# Recognition of an Azospirillum toxin by a nanobody

The target is a toxin from Azospirillum, or possibly one domain of it: MHCWDDAKNEANRAKHGIDFAAAVLVFEALTVEFEVADSLARYGEVRLNAFGTIADRLFLCVYTPRCGWRHIISLRRASKKEVQLYG

The starting binder is a 118-residue nanobody: QVQLQESGGGLVQPGGSLRLSCAASGSSISGDFVGWYRQVPGKERELVATISSSGRTAFADSARGRFTISRGNAKNTVYLQMNNLKPEDTAVYYCWSIDLRRGLTATWGQGTQVTVSS

Folding the sequences together gives this model.
């Protein structure tokens, strides 16, 4: 299941208008998932990109598996380029 | 526009049960994606359970088999039934609601304290 830091969720709401509570919807309709390049070297942890569809729109959830669950880092609508590549 | 009020929290012995309610006002949540999360002060928030507009449910592993989530749409309310409660279930429980037709911004309740103490 999912966990997150409140401050990160508040920042995501302010920046993207999206609450991390919605992340479960990405994984219910997952299209593709892959590691963030060099995430261990860059961040000290493995990070994953998860693309999934909510109401016919593509979203990106970035997360790390560190609490026995998915720790949500960010959640946003996919860019036009991302829709072309992964949609 | 929608406002959420949790109720039903309290002090209970291990093995006991509580039923939390998330009552909505201002607009209907029958078509919303609704859920519960919990937080121990100083710890990360933990998603507990969700219910979709179609009634599909999902649960955290810690809640699976002990908790159920349901809608009382005639009362514009979502319920979390918590059985076989354990001390590690002690937390503030928050309900939240997302109207997917309007976006992915959640409305949150103010929380209700659940304390499981021997």
């Amino acid at each position: 299941m999912h966990c997150w830091d409140d401050a990160k969720n508040e920042a995501n709401r302010a920046k993207h208008g999206i609450d991390f509570a919605a992340a479960v919807l990405v994984f219910e309709a997952l299209t593709v998932e892959f590691e963030v390049a060099d995430s261990l070297a860059r961040y000290g942890e493995v990070r994953l990109n998860a693309f999934g569809t909510i109401a016919d729109r593509l979203f990106l959830c970035v997360y790390t598996p560190r609490c026995g669950w998915r720790h949500i880092i960010s959640l946003r609508r996919a860019s036009k380029k991302e829709v072309q590549l992964y949609g | 526009q929608v406002q959420l009020q949790e109720s039903g929290g309290g002090l209970v012995q291990p093995g006991g049960s509580l039923r939390l309610s998330c009552a909505a006002s201002g607009s209907s949540i029958s078509g919303d994606f609704v859920g519960w999360y919990r937080q121990v002060p100083g710890k990360e928030r933990e998603l507990v359970a969700t219910i979709s507009s179609s009634g599909r449910t999902a649960f955290a592993d810690s809640a699976r088999g002990r908790f159920t989530i349901s809608r009382g749409n005639a009362k514009n309310t979502v319920y979390l039934q918590m059985n076989n409660l354990k001390p590690e279930d002690t937390a503030v429980y928050y309900c939240w609601s997302i109207d997917l037709r309007r976006g992915l911004t959640a409305t949150w309740g103010q929380g209700t304290q659940v304390t499981v103490s021997s």

## The site

The toxin presents a helical face of Ala21, Ala22, Val24 and Leu25, with Asp19 at one end, Glu28 at the other, and Ile18, Ile54 and Phe59 nearby. The nanobody meets this surface largely through its complementarity-determining loops (CDRs), while its framework lies along the toxin's N-terminal strand. Residues are numbered sequentially along each chain, with no antibody scheme applied.

All structures and effects described here are computed, by predicting each complex and evaluating its interface, and none is measured. Each variant is built on and compared with the current lead, initially the starting nanobody.

## CDR3 and the flanking loops

The first variant is Phe59Trp + Leu104Tyr + Ala106Phe. The binder's Phe59, in CDR2, has no steady contact with the toxin. In CDR3, Leu104 nestles among the target's Ile18, Ala22, Ile54 and Phe59 and forms a backbone hydrogen bond with Asp19, against which Ala106 rests. Computed binding goes down sharply, and the complex cannot be modelled reliably. All three side chains grow, so crowding is plausible, but no single one can be blamed.

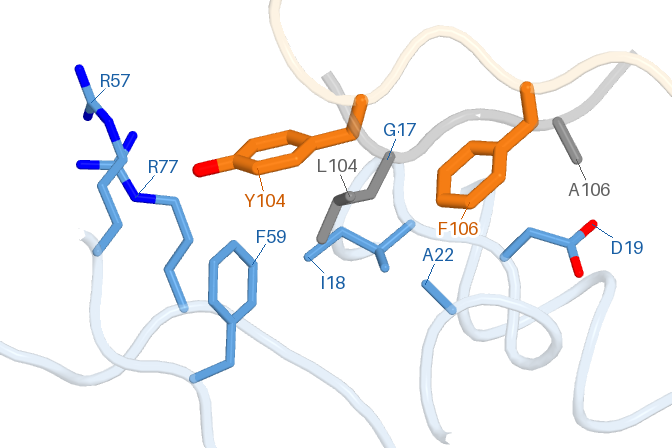
Leu104Tyr and Ala106Phe near the target's Ile18, Asp19, Ala22 and Phe59, with old side chains in gray, new ones in orange and target residues in blue. Dashes in these pictures mark polar contacts in a single prediction; the text counts only contacts that most of the models share.

Asp32Asn removes a negative charge from a CDR1 residue that makes no lasting contact with the toxin. The substitution is predicted to be neutral. Asn32 stays clear of the target too, which probably explains why the charge matters so little.

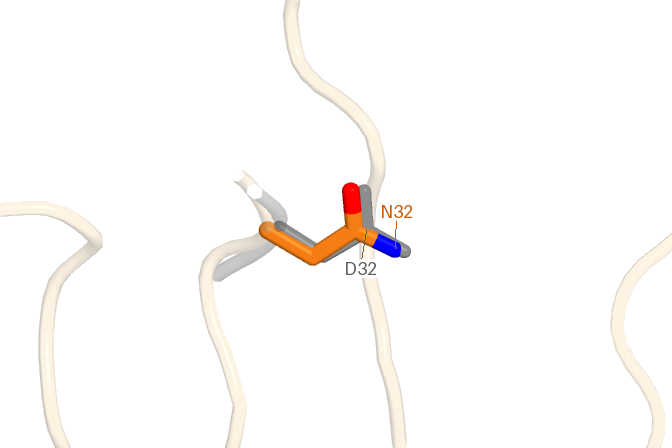
Asp32Asn, with no target residue close enough to be drawn.

Ala58Phe places an aromatic ring at a CDR2 position that also lacks a steady partner. Computed binding is essentially unchanged. The ring does reach the target's Val24, but an added contact need not bring a net gain, and the lead keeps Ala58.

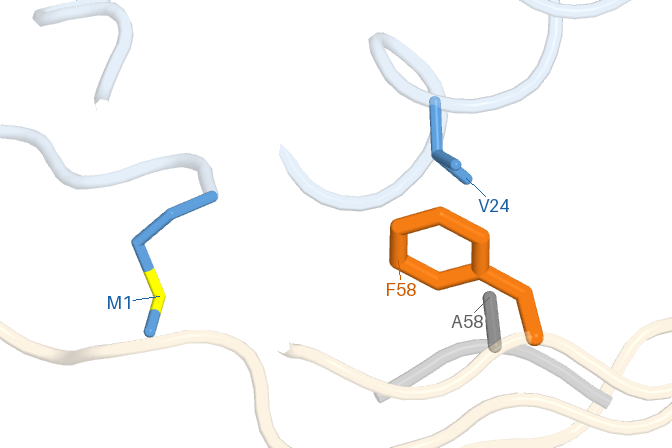
Ala58Phe with the target's Met1 and Val24.

## The surface around the target's Leu25

Leu100Arg replaces a CDR3 leucine that lies against the target's Leu25. It is predicted to weaken binding greatly, and no dependable arrangement of the two proteins emerges. A long, charged side chain is probably a poor partner for this nonpolar surface.

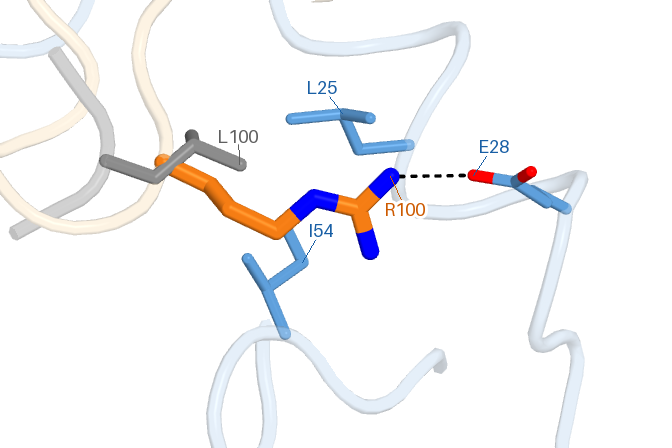
Leu100Arg with the target's Leu25, Glu28 and Ile54.

Leu100Tyr offers the target's Leu25 an aromatic ring in place of the same leucine. The calculation disfavors it, though less severely than arginine. The docking is again uncertain, so it is only an inference that the position has trouble accommodating larger side chains.

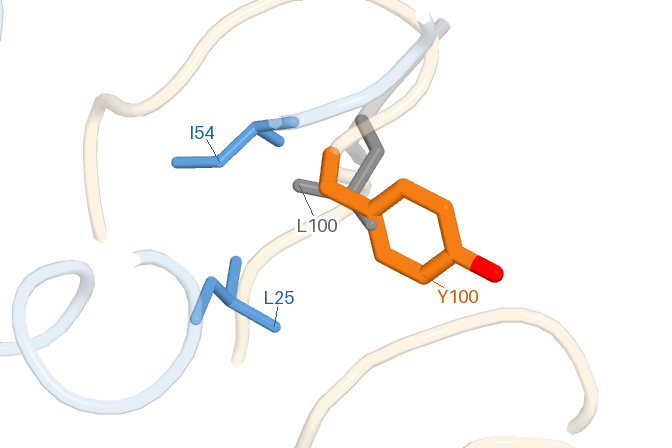
Leu100Tyr with the target's Leu25 and Ile54.

Phe33Gly removes the CDR1 ring that covers the target's Val24 and Leu25. This is predicted to be strongly deleterious, leaving no trustworthy model of the complex. Glycine presumably uncovers the hydrophobic patch and may also loosen the loop.

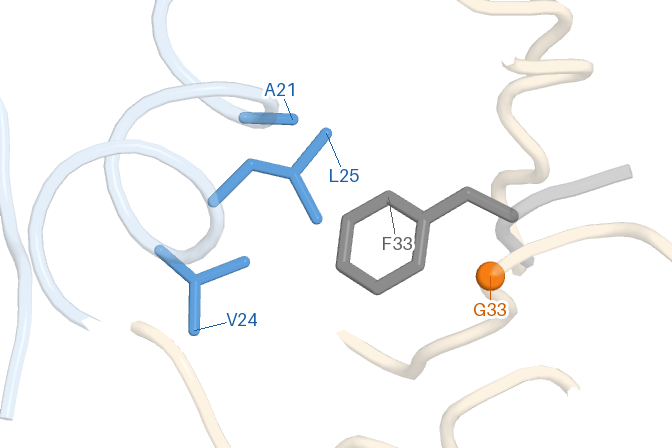
Phe33Gly with the target's Ala21, Val24 and Leu25.

Asp32Asn + Trp96Ser + Leu100Pro pairs the earlier CDR1 substitution, away from the toxin, with two in CDR3, where Trp96 contacts the target's Ala21 and Leu100 its Leu25. Computed binding goes up substantially, and this variant becomes the current lead, carrying all three substitutions forward.

Ser96 only grazes Ala21, Pro100 just brushes the target's Leu25, Ile54 and Ala55, and the binder's Thr105 loses its hydrogen bond to the backbone of the target's Gly17. These lighter contacts do not explain the gain. Removing a bulky indole might ease crowding, and proline might steady the loop. Asp32Asn is neutral alone, which points toward the CDR3 pair, but their contributions cannot be separated.

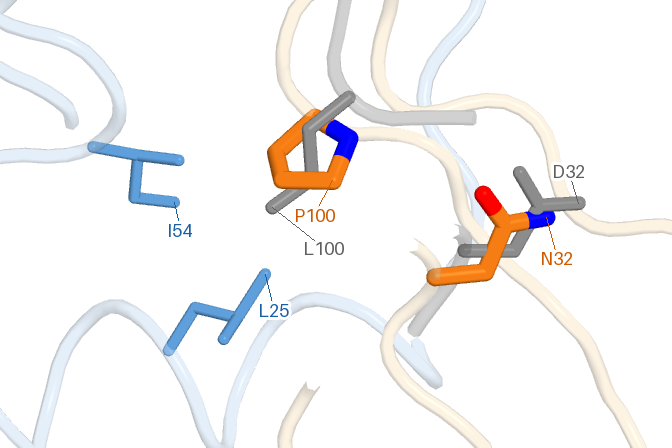
Leu100Pro and Asp32Asn, with the target's Leu25 and Ile54.

## CDR3 from the target's Gly17 to Glu28

Thr105Val exchanges a hydroxyl for a methyl group in a residue that now leans on the target's Gly17. The calculation shows no clear preference, and the lead keeps threonine. Val105 makes only glancing contact with Gly17, and the hydroxyl appears dispensable here.

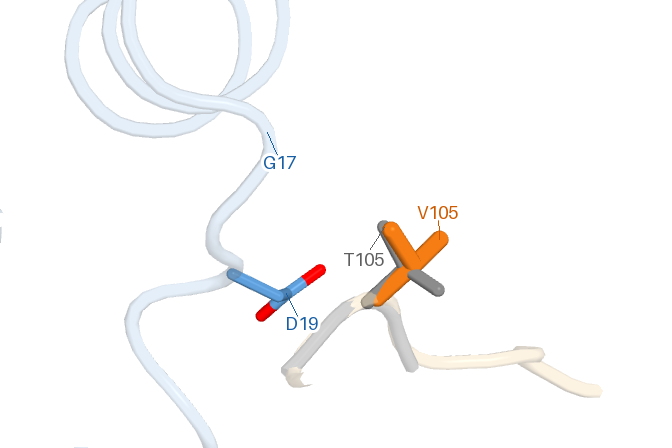
Thr105Val with the target's Gly17 and Asp19.

Phe33Val + Pro100Phe + Ala106Tyr alters the ring over the target's Val24 and Leu25, the proline that skims Leu25, Ile54 and Ala55, and the alanine beside Asp19. The combination is computed to be unfavorable. The nanobody docks differently, with Val33 against Ala21 and Leu25, Phe100 against Ala22, Leu25 and Ile54, and Tyr106 hydrogen-bonded to Asp19. These reasonable-looking contacts may come at the cost of the original fit, though the responsible substitution is unknown.

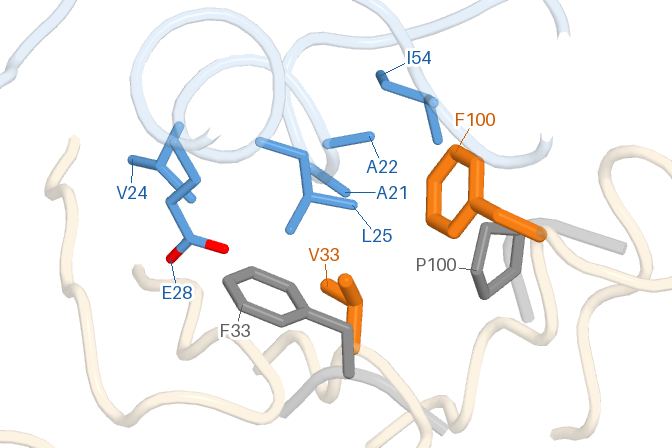
Pro100Phe and Phe33Val near the target's Ala21, Ala22, Val24, Leu25 and Ile54.

Ala106Leu enlarges just the residue that rests against the target's Asp19. Computed binding falls steeply, and the nanobody's placement becomes uncertain. A bulky nonpolar group probably fits poorly beside this carboxylate, which also forms a hydrogen bond with the binder's Trp108. Every variant with a larger residue at 106 is disfavored, although only this one isolates the position.

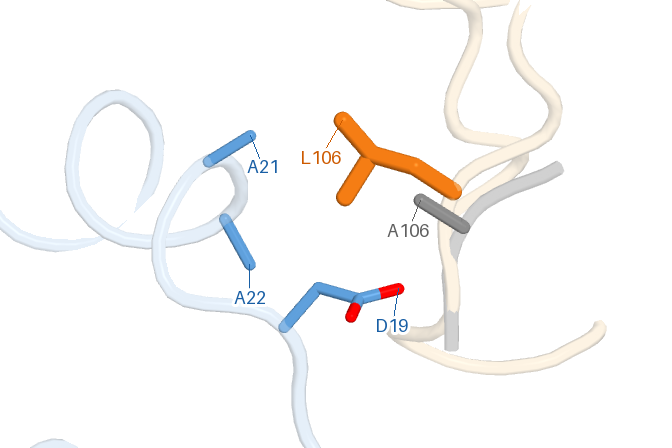
Ala106Leu with the target's Asp19, Ala21 and Ala22.

Leu104Tyr, now on its own, replaces the leucine in the pocket formed by the target's Ile18, Ala22, Ile54 and Phe59. It is predicted to weaken binding. Tyr104 retains the backbone hydrogen bond to Asp19 and touches the other pocket residues, but loses Ala22. The flat, polar-tipped ring seems to match this recess less well than leucine.

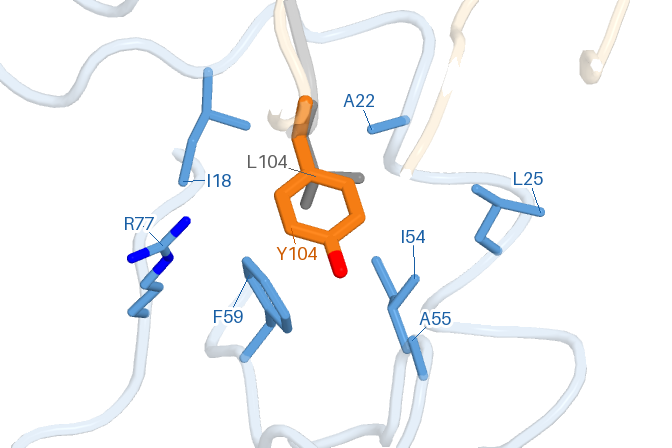
Leu104Tyr with the target's Ile18, Ala22, Ile54 and Phe59.

Pro100Arg + Leu104Val + Thr105Ile changes the light contact near the target's Leu25, the occupant of the pocket and the neighbor of Gly17. Computed binding goes down. Yet Arg100 lies against Leu25 and forms a salt bridge with the target's Glu28, Val104 keeps all of leucine's partners, and Ile105 just reaches Gly17. The contacts do not account for the loss, which might reflect a less completely filled pocket or a loop no longer restrained by proline.

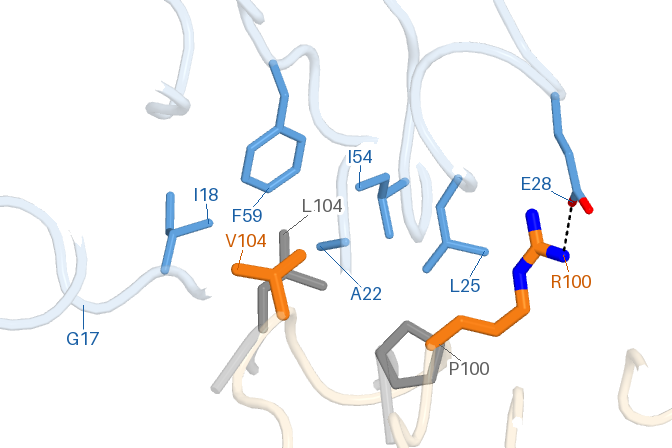
Leu104Val and Pro100Arg near the target's Ile18, Ala22, Leu25, Glu28, Ile54 and Phe59.

Thr50Val + Leu104Ile + Thr105Leu alters a CDR2 residue in faint contact with the target's Val24, together with the pocket leucine and the threonine beside Gly17. The calculation strongly disfavors the set and yields no reliable complex. Isoleucine branches closer to the backbone than leucine and may sit differently in the pocket, but either accompanying substitution could also be responsible.

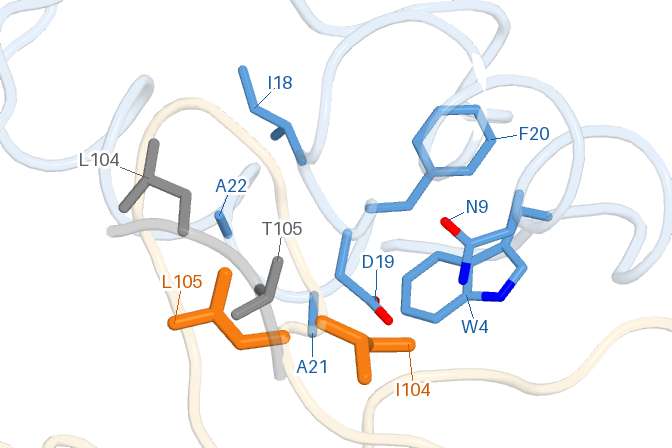
Leu104Ile and Thr105Leu laid onto the current lead's pose, near the target's Ile18, Asp19, Phe20, Ala21 and Ala22.

## The target helix from Ala21 to Glu28

Phe33Tyr + Ile98Leu + Thr105Ile changes the ring on the target's Val24 and Leu25, the CDR3 isoleucine on Ala21 and Ala22, and the threonine at Gly17. Together they are predicted to be neutral, so the lead is unchanged. Tyr33 keeps Leu25 and trades Val24 for Glu28, to which it forms a hydrogen bond. Leu98 touches only Ala22, Ile105 spreads over the target's Arg13, Gly17 and Ile18, and Pro100 settles against Leu25. Gains and losses may cancel.

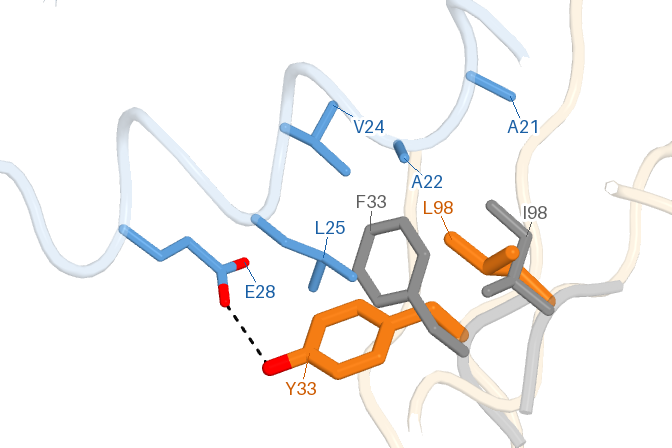
Phe33Tyr and Ile98Leu with the target's Ala21, Ala22, Val24, Leu25 and Glu28.

Ile98Asp puts a carboxylate where isoleucine covers the target's Ala21 and Ala22. The result is computed to be highly unfavorable, with no well-defined docking. Burying a charge against two methyl groups would strip away its water without supplying a polar partner, a likely reason for the loss.

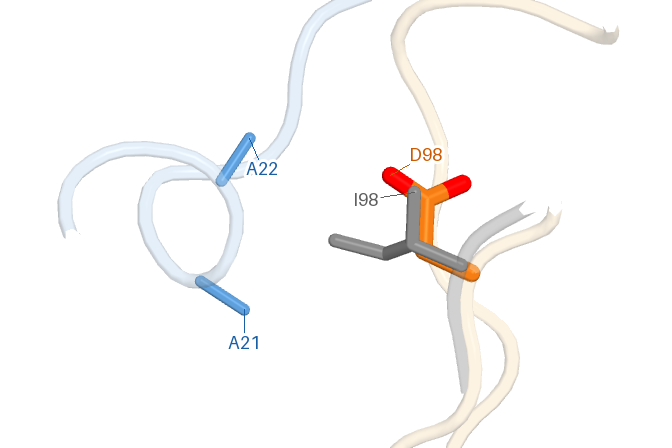
Ile98Asp laid onto the current lead's pose, with the target's Ala21 and Ala22.

Phe33Trp enlarges the aromatic group over the target's Val24 and Leu25. This substitution is predicted to be deleterious. Trp33 retains both partners, and the binder's Thr105 even regains its hydrogen bond to the Gly17 backbone, so the contacts offer no explanation. Given the loss with glycine, the position may suit a ring of about phenylalanine's size.

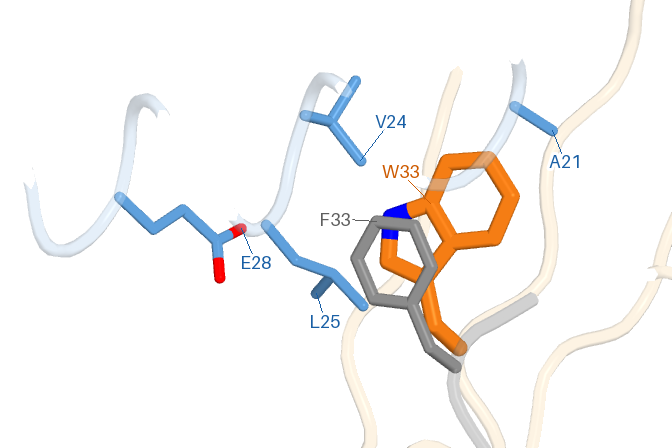
Phe33Trp with the target's Ala21, Val24, Leu25 and Glu28.

Ile98Phe sets an aromatic ring in place of the isoleucine on the target's Ala21 and Ala22. It is predicted to strengthen binding, and the variant becomes the current lead. Phe98 keeps both alanines and extends to Leu25. Elsewhere, Pro100 rests more fully on Leu25, Thr105 hydrogen-bonds to the backbone of the target's Gly17, and the Ala106 backbone bonds to its Arg13. The small alanines probably leave room for a broad nonpolar ring, which may help seat the rest of CDR3.

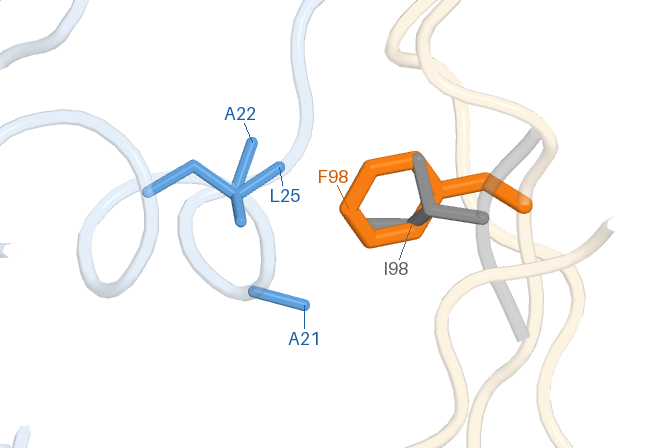
Ile98Phe with the target's Ala21, Ala22 and Leu25.

## The complete interface

The best design overall is Asp32Asn + Trp96Ser + Ile98Phe + Leu100Pro. Its interface is modelled with confidence, and its computed binding is far better than that of the starting nanobody.

Its sequence is: QVQLQESGGGLVQPGGSLRLSCAASGSSISGNFVGWYRQVPGKERELVATISSSGRTAFADSARGRFTISRGNAKNTVYLQMNNLKPEDTAVYYCSSFDPRRGLTATWGQGTQVTVSS

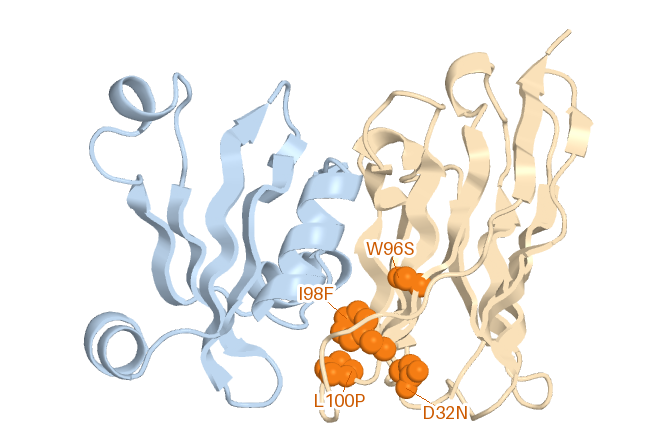
The whole final complex, with the target in pale blue, the binder in pale orange and the side chains that differ from the start as orange spheres.

The predictions favor well-fitted nonpolar cover for the toxin's helix: phenylalanine at binder position 98 over Ala21, Ala22 and Leu25, and phenylalanine at 33 over Val24 and Leu25. They favor leucine at 104 in the pocket of the target's Ile18, Ala22, Ile54 and Phe59, and a small alanine at 106 beside Asp19. Ser96 and Pro100 are favored as part of a combination, while positions 32, 58 and 105 tolerate the single substitutions tried.

Around this core, the modelled interface relies on residues that are never varied. The binder's Glu44, Arg45 and Arg56 form salt bridges with the target's Arg66, Asp6 and Glu28, respectively. Its Arg45 and Leu47 pair through their backbones with the target's Trp4 and His2, and its Tyr37 and Trp108 lie against Trp4 and Ala21.

The calculations argue against a negative charge at binder position 98, arginine or tyrosine at 100, glycine or tryptophan at 33, tyrosine at 104 and added bulk at 106. Against this toxin, they favor side chains that match the shape of its nonpolar surface over ones that merely add contacts.